# Side-chain replacements in a minibinder against an Imm51 family protein

Target, an Imm51 family immunity protein from Propionibacterium acidifaciens (possibly one domain of it): MILFHDGHTLSEPDPEAGDDQGCLTIQAGTCLKEVFASRADEGAEGSGDDWAALTRVLIDERAPELADRVELDPDAQELFVFSADTKALRRIRTLLERLVDDPEDARTLFSRAELA

Starting minibinder, 94 residues: NKERIAFLKRLLAILKARVDEKLAQIEENKKEYSRQYAAYKAANGDKVSEEELKAKRREIRKPWVRIRDVLRDQARFLADQHNEIEERLEKLEA

The predicted pose of the binder on its target:
């Protein structure tokens, strides 16, 4: 039994709680540590801001149709991704999982990211 | 060995149930955060800027994230105990 090993969760909209948006959360410090470390001299430390930078370039280059359908809300230790379009959140989750499984691709992509 | 195996299997079931209880508490914690933000948004969403609304979302979220992290740590501790017992059981059944 291994818990929280991927460091991300997806929650659906909850209309009964008045919540019309889904949320994909990505916990910092679990994956791609070496990728974020590749730009440590520029201040990258694998924070929610750095995950947001990686996710922004991922969307812009590989799923640009999602750019205006999601909101990236970084925190110190986590990235929150909001959208009323749950399909967009699942698409982003799939793309991020592929990067986690391919750190060399993730490093190349992150090299083009704009750090906050 | 049969009695020890049966005891360890009962202990695994107890630990798994306790992990499942923590996961359910984490889910309820998130729903409570969602309710609080939705209530704030319903009462104030037309009266505040988008930036103020996002700032309030982060404010409301902070205590729920802290509680979630405590519950996650408790779940991980229980899962580690479960995995130790599972390893002992595998050795006895080998």
């Amino acid at each position: 039994m291994i818990l929280f090993h991927d460091g991300h969760t997806l929650s659906e909209p909850d209309p009964e709680a008045g919540d019309d948006q889904g949320c994909l959360t990505i916990q910092a410090g679990t994956c791609l540590k070496e990728v974020f470390a590749s730009r440590a001299d520029e201040g990258a430390e694998g924070s929610g801001d750095d995950w947001a930078a990686l996710t922004r370039v991922l969307i812009d280059e590989r799923a640009p149709e999602l750019a205006d359908r999601v909101e990236l809300d970084p925190d110190a230790q986590e990235l929150f991704v909001f959208s009323a379009d749950t399909k967009a959140l699942r698409r982003i989750r799939t793309l991020l999982e592929r990067l986690v499984d391919d750190p060399e691709d993730a490093r190349t992509l992150f090299s083009r990211a704009e750090l906050a | 060995n049969k009695e020890r195996i049966a005891f360890l299997k009962r202990l695994l079931a107890i630990l798994k149930a306790r992990v499942d209880e923590k996961l359910a508490q984490i889910e309820e914690n998130k729903k409570e955060y969602s309710r609080q933000y939705a209530a704030y948004k319903a009462a104030n969403g037309d009266k505040v800027s988008e930036e103020e609304l996002k700032a309030k979302r982060r404010e409301i979220r902070k205590p729920w994230v802290r509680i979630r992290d405590v519950l996650r740590d408790q779940a991980r501790f229980l899962a580690d105990q479960h995995n130790e017992i599972e390893e002992r059981l595998e050795k006895l059944e080998a």

The binder's two helices face a site that combines strands, carrying target E71, D73, E78, F80 and F82, with loops, carrying target M1, L3, F4 and D19. All structures and outcomes here are computed, not measured. Each trial is compared with the parent sequence, meaning the best design so far, and replacements are always in the binder.

## Along helix 2

What does R72D do to the starting design?

Prediction: It underperforms in silico. R72 lies against target F4 and hydrogen-bonds to target Q27, whereas the variant cannot be placed reliably. Aspartate is probably too short to do the same, and its charge may suit this acidic target poorly.

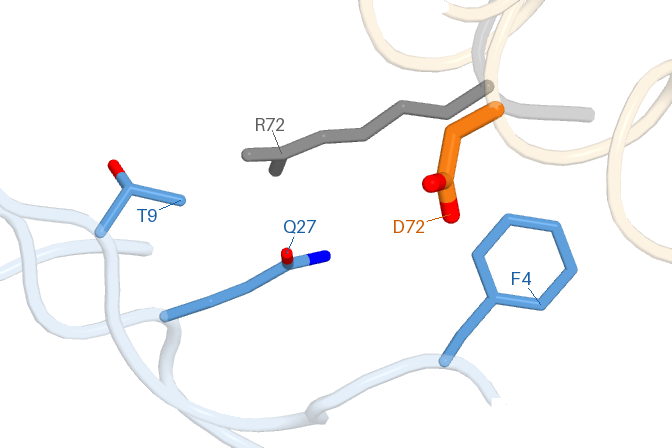
R72D near target F4, T9 and Q27, with the old side chain gray, the new one orange and target residues blue. Here and below, any dashes link polar atoms that lie close in one sampled model; the text follows the consensus of the predictions, so the two can differ.

How does K54P fare?

Prediction: It underperforms by a wide margin. K54 forms a salt bridge with target E71, and with proline no dependable binding arrangement emerges. Proline removes the charge and a backbone hydrogen-bond donor, so it may distort the helix.

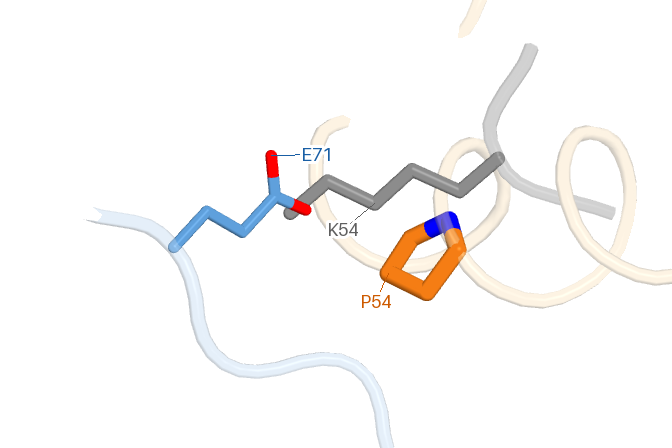
K54P beside target E71.

What follows from P63G?

Prediction: This variant outperforms the parent sequence and replaces it. Neither residue holds a steady contact with the target, but binder K30 gains a salt bridge to target D19 and a hydrogen bond to the target's Q21 backbone, while binder A38 leaves target G18. Removing a mid-helix proline may let the binder settle differently.

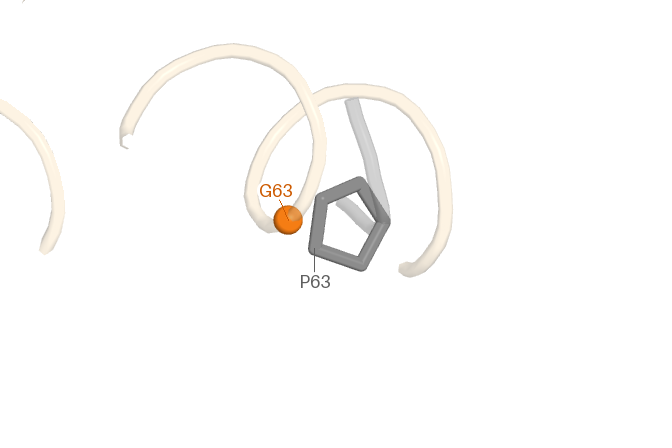
P63G, with no target residue near enough to draw.

Does K54R change anything?

Prediction: It performs about level in silico and is not kept. Arginine only grazes target E71, where lysine makes a salt bridge. That bridge therefore looks dispensable, suggesting that K54P suffers mainly through its backbone.

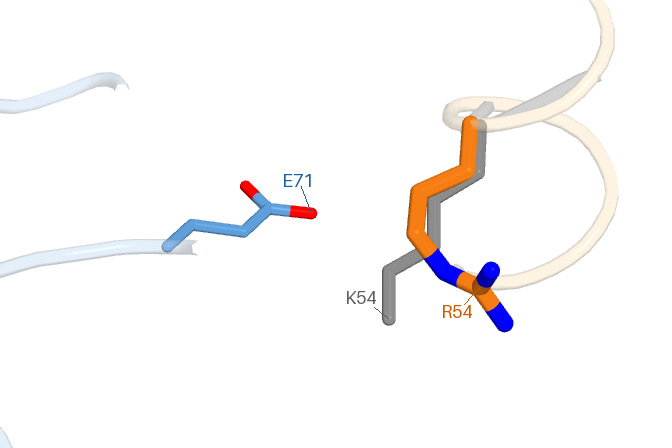
K54R beside target E71.

And E50P?

Prediction: The result is roughly a tie, so the parent sequence stays. Neither residue engages the target steadily. Binder K54 loses its bridge to target E71, while binder R58 gains a hydrogen bond to the target's P74 backbone. Position 50 lies near the helix's start, where proline is generally easier to accommodate.

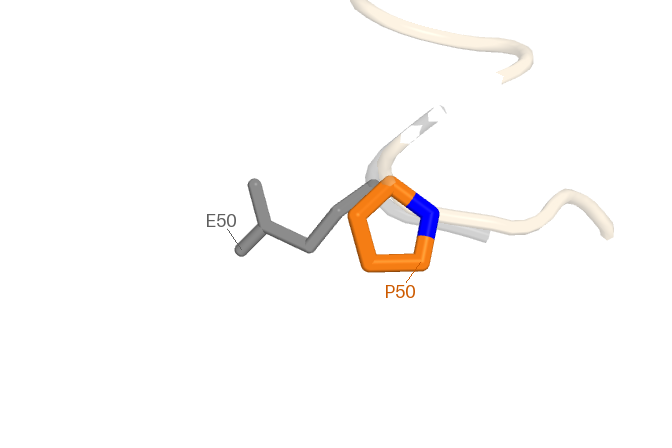
E50P, with no target residue near enough to draw.

What happens with R68H?

Prediction: The variant underperforms. Arginine's salt bridge to target E78 becomes a hydrogen bond, and histidine rests on target F80. The binder also shifts, losing contacts with target M1 and F4. The shorter, largely neutral side chain may hold it in position less well.

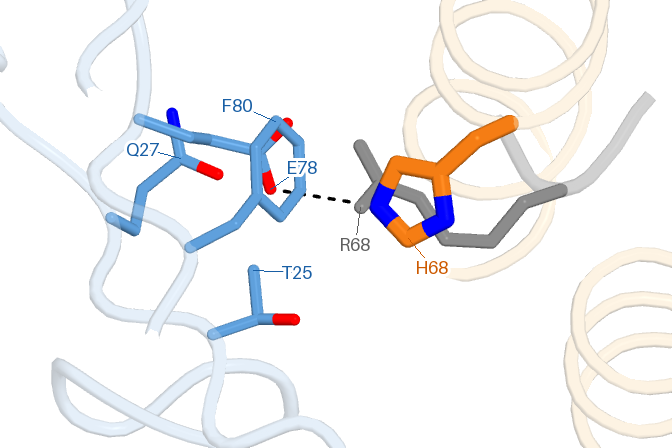
R68H among target T25, Q27, E78 and F80.

## Facing target F82 and D73

How does Y33F, in helix 1, compare?

Prediction: It outperforms in silico and is carried forward. Both rings sit against target F82, so the replacement preserves that contact while removing a hydroxyl. Binder W64 also gains contact with target C23. A purely nonpolar ring plausibly suits this hydrophobic spot better.

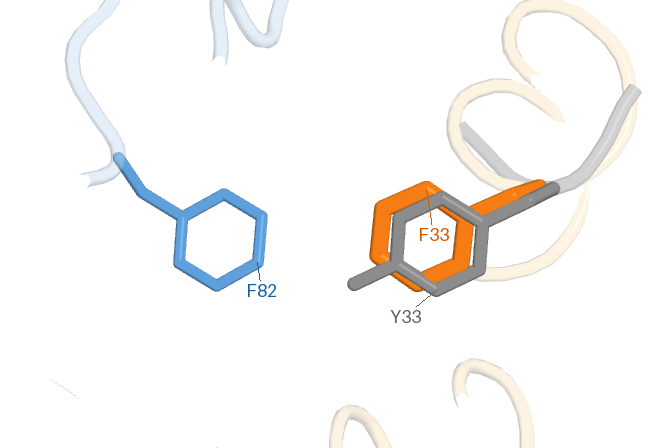
Y33F beside target F82.

What about R58Y, in helix 2?

Prediction: It underperforms heavily. R58 lies along target D73 and forms a salt bridge with it, while the tyrosine variant finds no trustworthy placement. A bulky, neutral ring seems a poor substitute for a flexible, positive side chain beside aspartate.

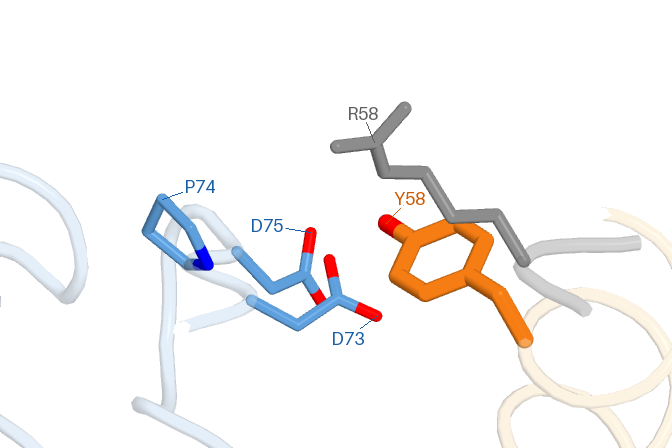
R58Y near target D73, P74 and D75.

## Around the target's N-terminus

What do K16R in helix 1 and D80G in helix 2 do together?

Prediction: The pair outperforms the parent sequence, and both are kept. K16 only brushes target M1, whereas arginine packs against it. Position 80 has no steady target contact either way, and binder R57 loses its bridge to target D73. Better packing or a more positive net charge could help, but neither replacement can be credited alone.

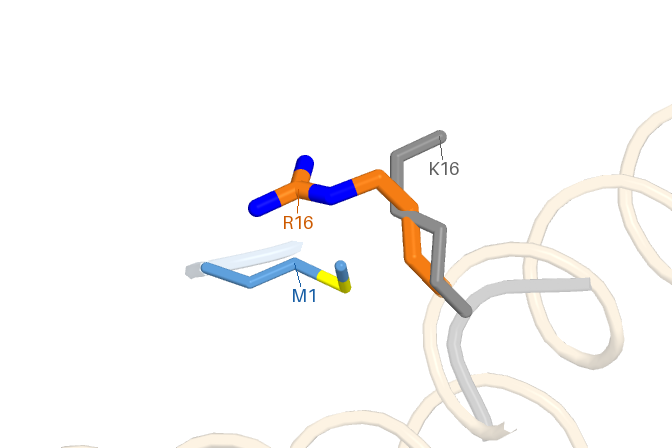
K16R beside target M1.

How does E86P, late in helix 2, fare?

Prediction: This variant underperforms severely in silico. Glutamate's faint contact with target M1 disappears. Binder R16 and V19 also move from target M1 to I2, and V19 leaves target L3. Proline probably disturbs the helix that helps cradle this end of the target.

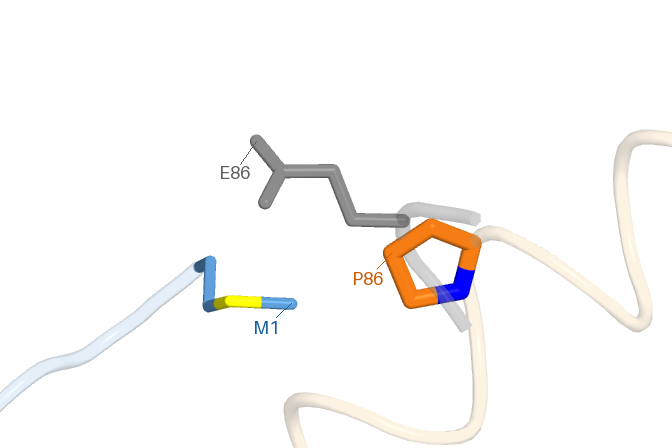
E86P near target M1.

What comes of A79Y, also in helix 2?

Prediction: It underperforms. Alanine fits against target M1 and L3, while tyrosine keeps the L3 contact and hydrogen-bonds to the M1 backbone. However, binder V19 loses both target residues and binder H82 loses M1, suggesting that the large ring crowds out its neighbours.

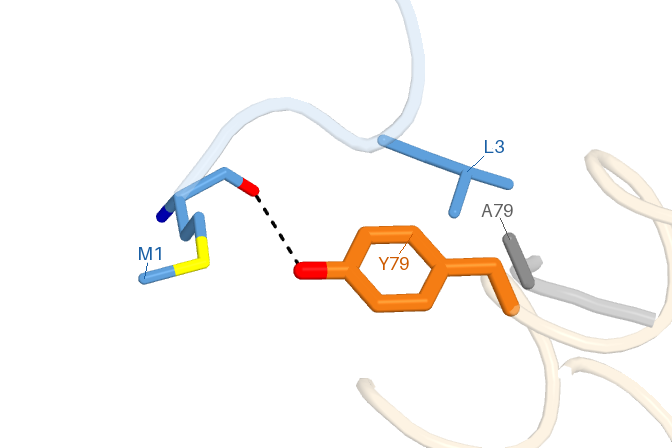
A79Y beside target M1 and L3.

## Helix 2 arginines and helix 1 tyrosines

What is the effect of R57Q?

Prediction: The variant underperforms by a large margin, and its placement is uncertain. R57 hydrogen-bonds to target Q21, forms a salt bridge with target E71 and lies on target F82. Glutamine, shorter and uncharged, is unlikely to fill all these roles.

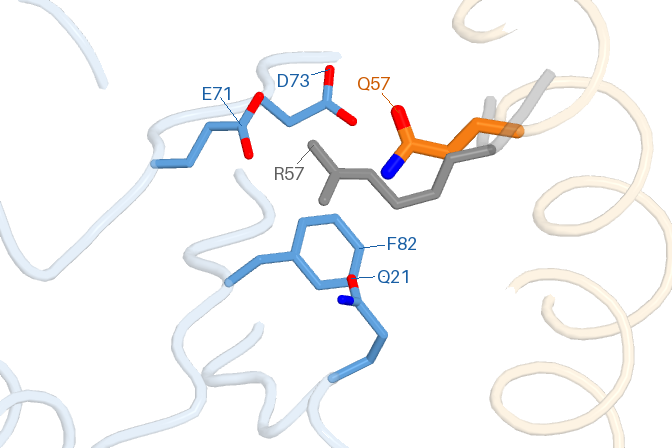
R57Q laid onto the parent sequence's pose, with target Q21, E71, D73 and F82.

How do R72M and A79Y behave together?

Prediction: They underperform sharply in silico. R72 touches target F4 and, in this parent sequence, hydrogen-bonds to target T9. Methionine instead meets target L3, while position 79 moves from target M1 and L3 to F4. Binder R16 and V19 lose target M1. Since A79Y alone costs less, R72M appears to add to the damage in this pairing.

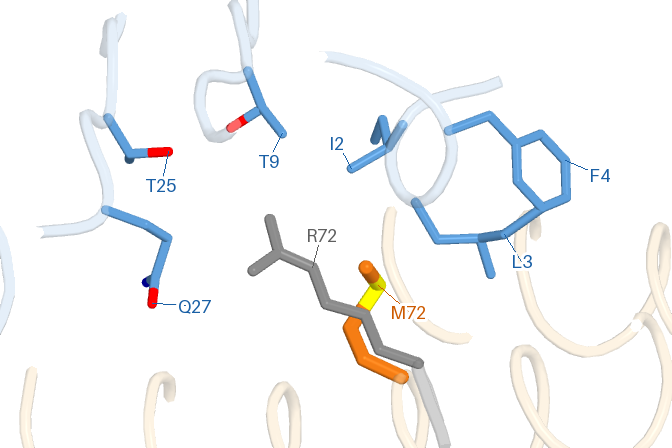
R72M among target I2, L3, F4, T9, T25 and Q27.

What does R76A do?

Prediction: It underperforms the parent sequence. Arginine packs against target F4, whereas alanine merely skims target L3. Farther away, binder K41 loses its salt bridge to target D20. Arginine's long hydrocarbon stem probably covers F4 in a way a methyl group cannot.

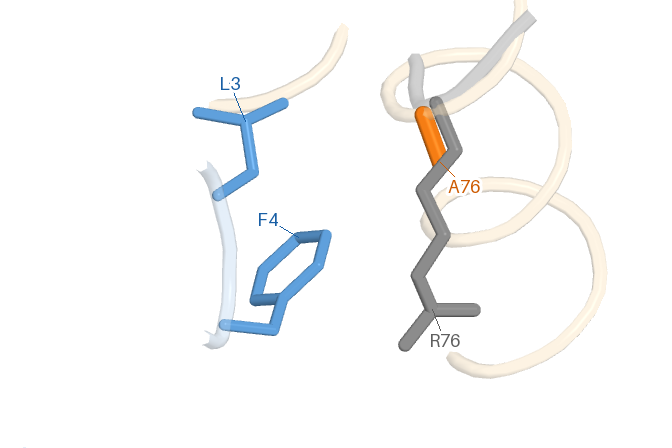
R76A near target L3 and F4.

What about Y37F with R72E?

Prediction: The combination underperforms. Y37 rests on target Q21, but phenylalanine makes no steady contact. E72 still touches target F4 without arginine's hydrogen bond to target T9, and binder K41 loses target D20. Charge reversal would fit the R72D result, although the replacements' shares cannot be separated here.

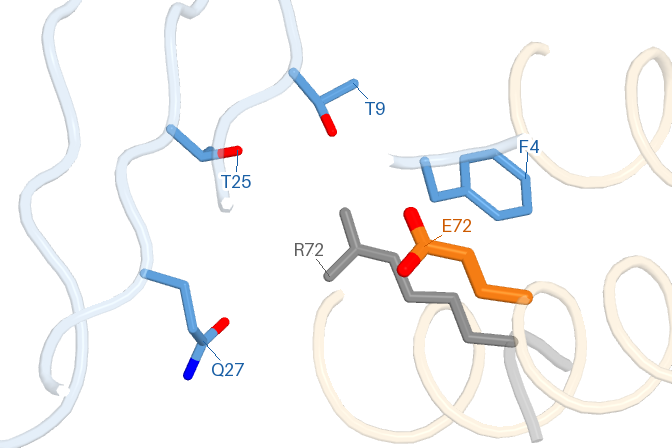
R72E among target F4, T9, T25 and Q27.

How does Y40L compare?

Prediction: It underperforms greatly in silico. Neither residue has a steady target contact, and only binder R58's packing on target D73 is lost. The contacts do not explain so large a drop, though the ring may support the binder's own fold.

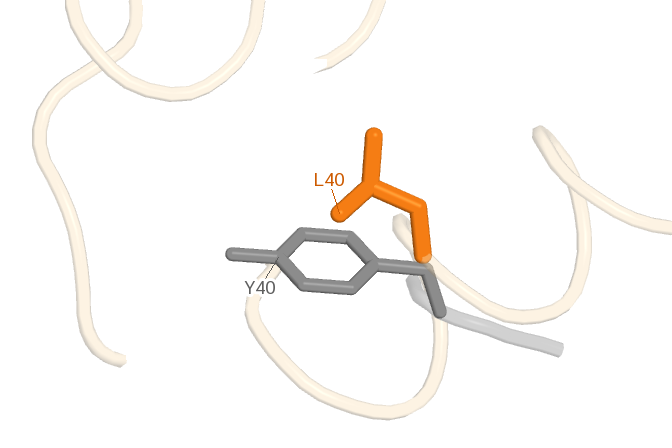
Y40L, with no target residue near enough to draw.

## The whole interface

The best design carries K16R, Y33F, P63G and D80G. It far outperforms the starting design in silico, and its interface is predicted with confidence.

Its sequence: NKERIAFLKRLLAILRARVDEKLAQIEENKKEFSRQYAAYKAANGDKVSEEELKAKRREIRKGWVRIRDVLRDQARFLAGQHNEIEERLEKLEA

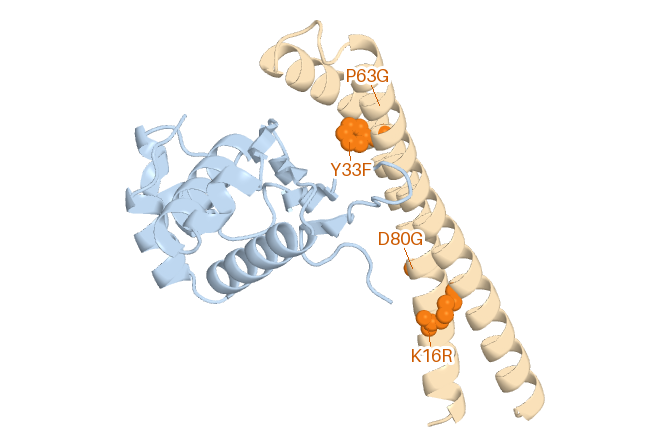
The final complex, with the target pale blue, the binder pale orange and side chains that differ from the start as orange spheres.

The predictions favor long, positive side chains facing the target's acidic strands: binder R57, R58, R61 and R68 meet target E71, D73, D75 and E78, although R61 is not varied here. Position 54 accepts lysine or arginine. On helix 1, binder K30 and K41 pair with target D19 and D20.

They also favor close packing on the target's hydrophobic residues. Binder F33 suits target F82, and binder W64 covers target C23 and F80. Binder R16, V19 and a small A79 fit around target M1, while binder L23, I26, R72 and R76 surround target F4.

The modelled results argue against shortening or neutralizing the tested interface arginines, placing an acid at 72, adding bulk at 79 or exchanging Y40 for leucine. Proline is tolerated at 50, but is best avoided deeper in helix 2, at 54, 63 and 86.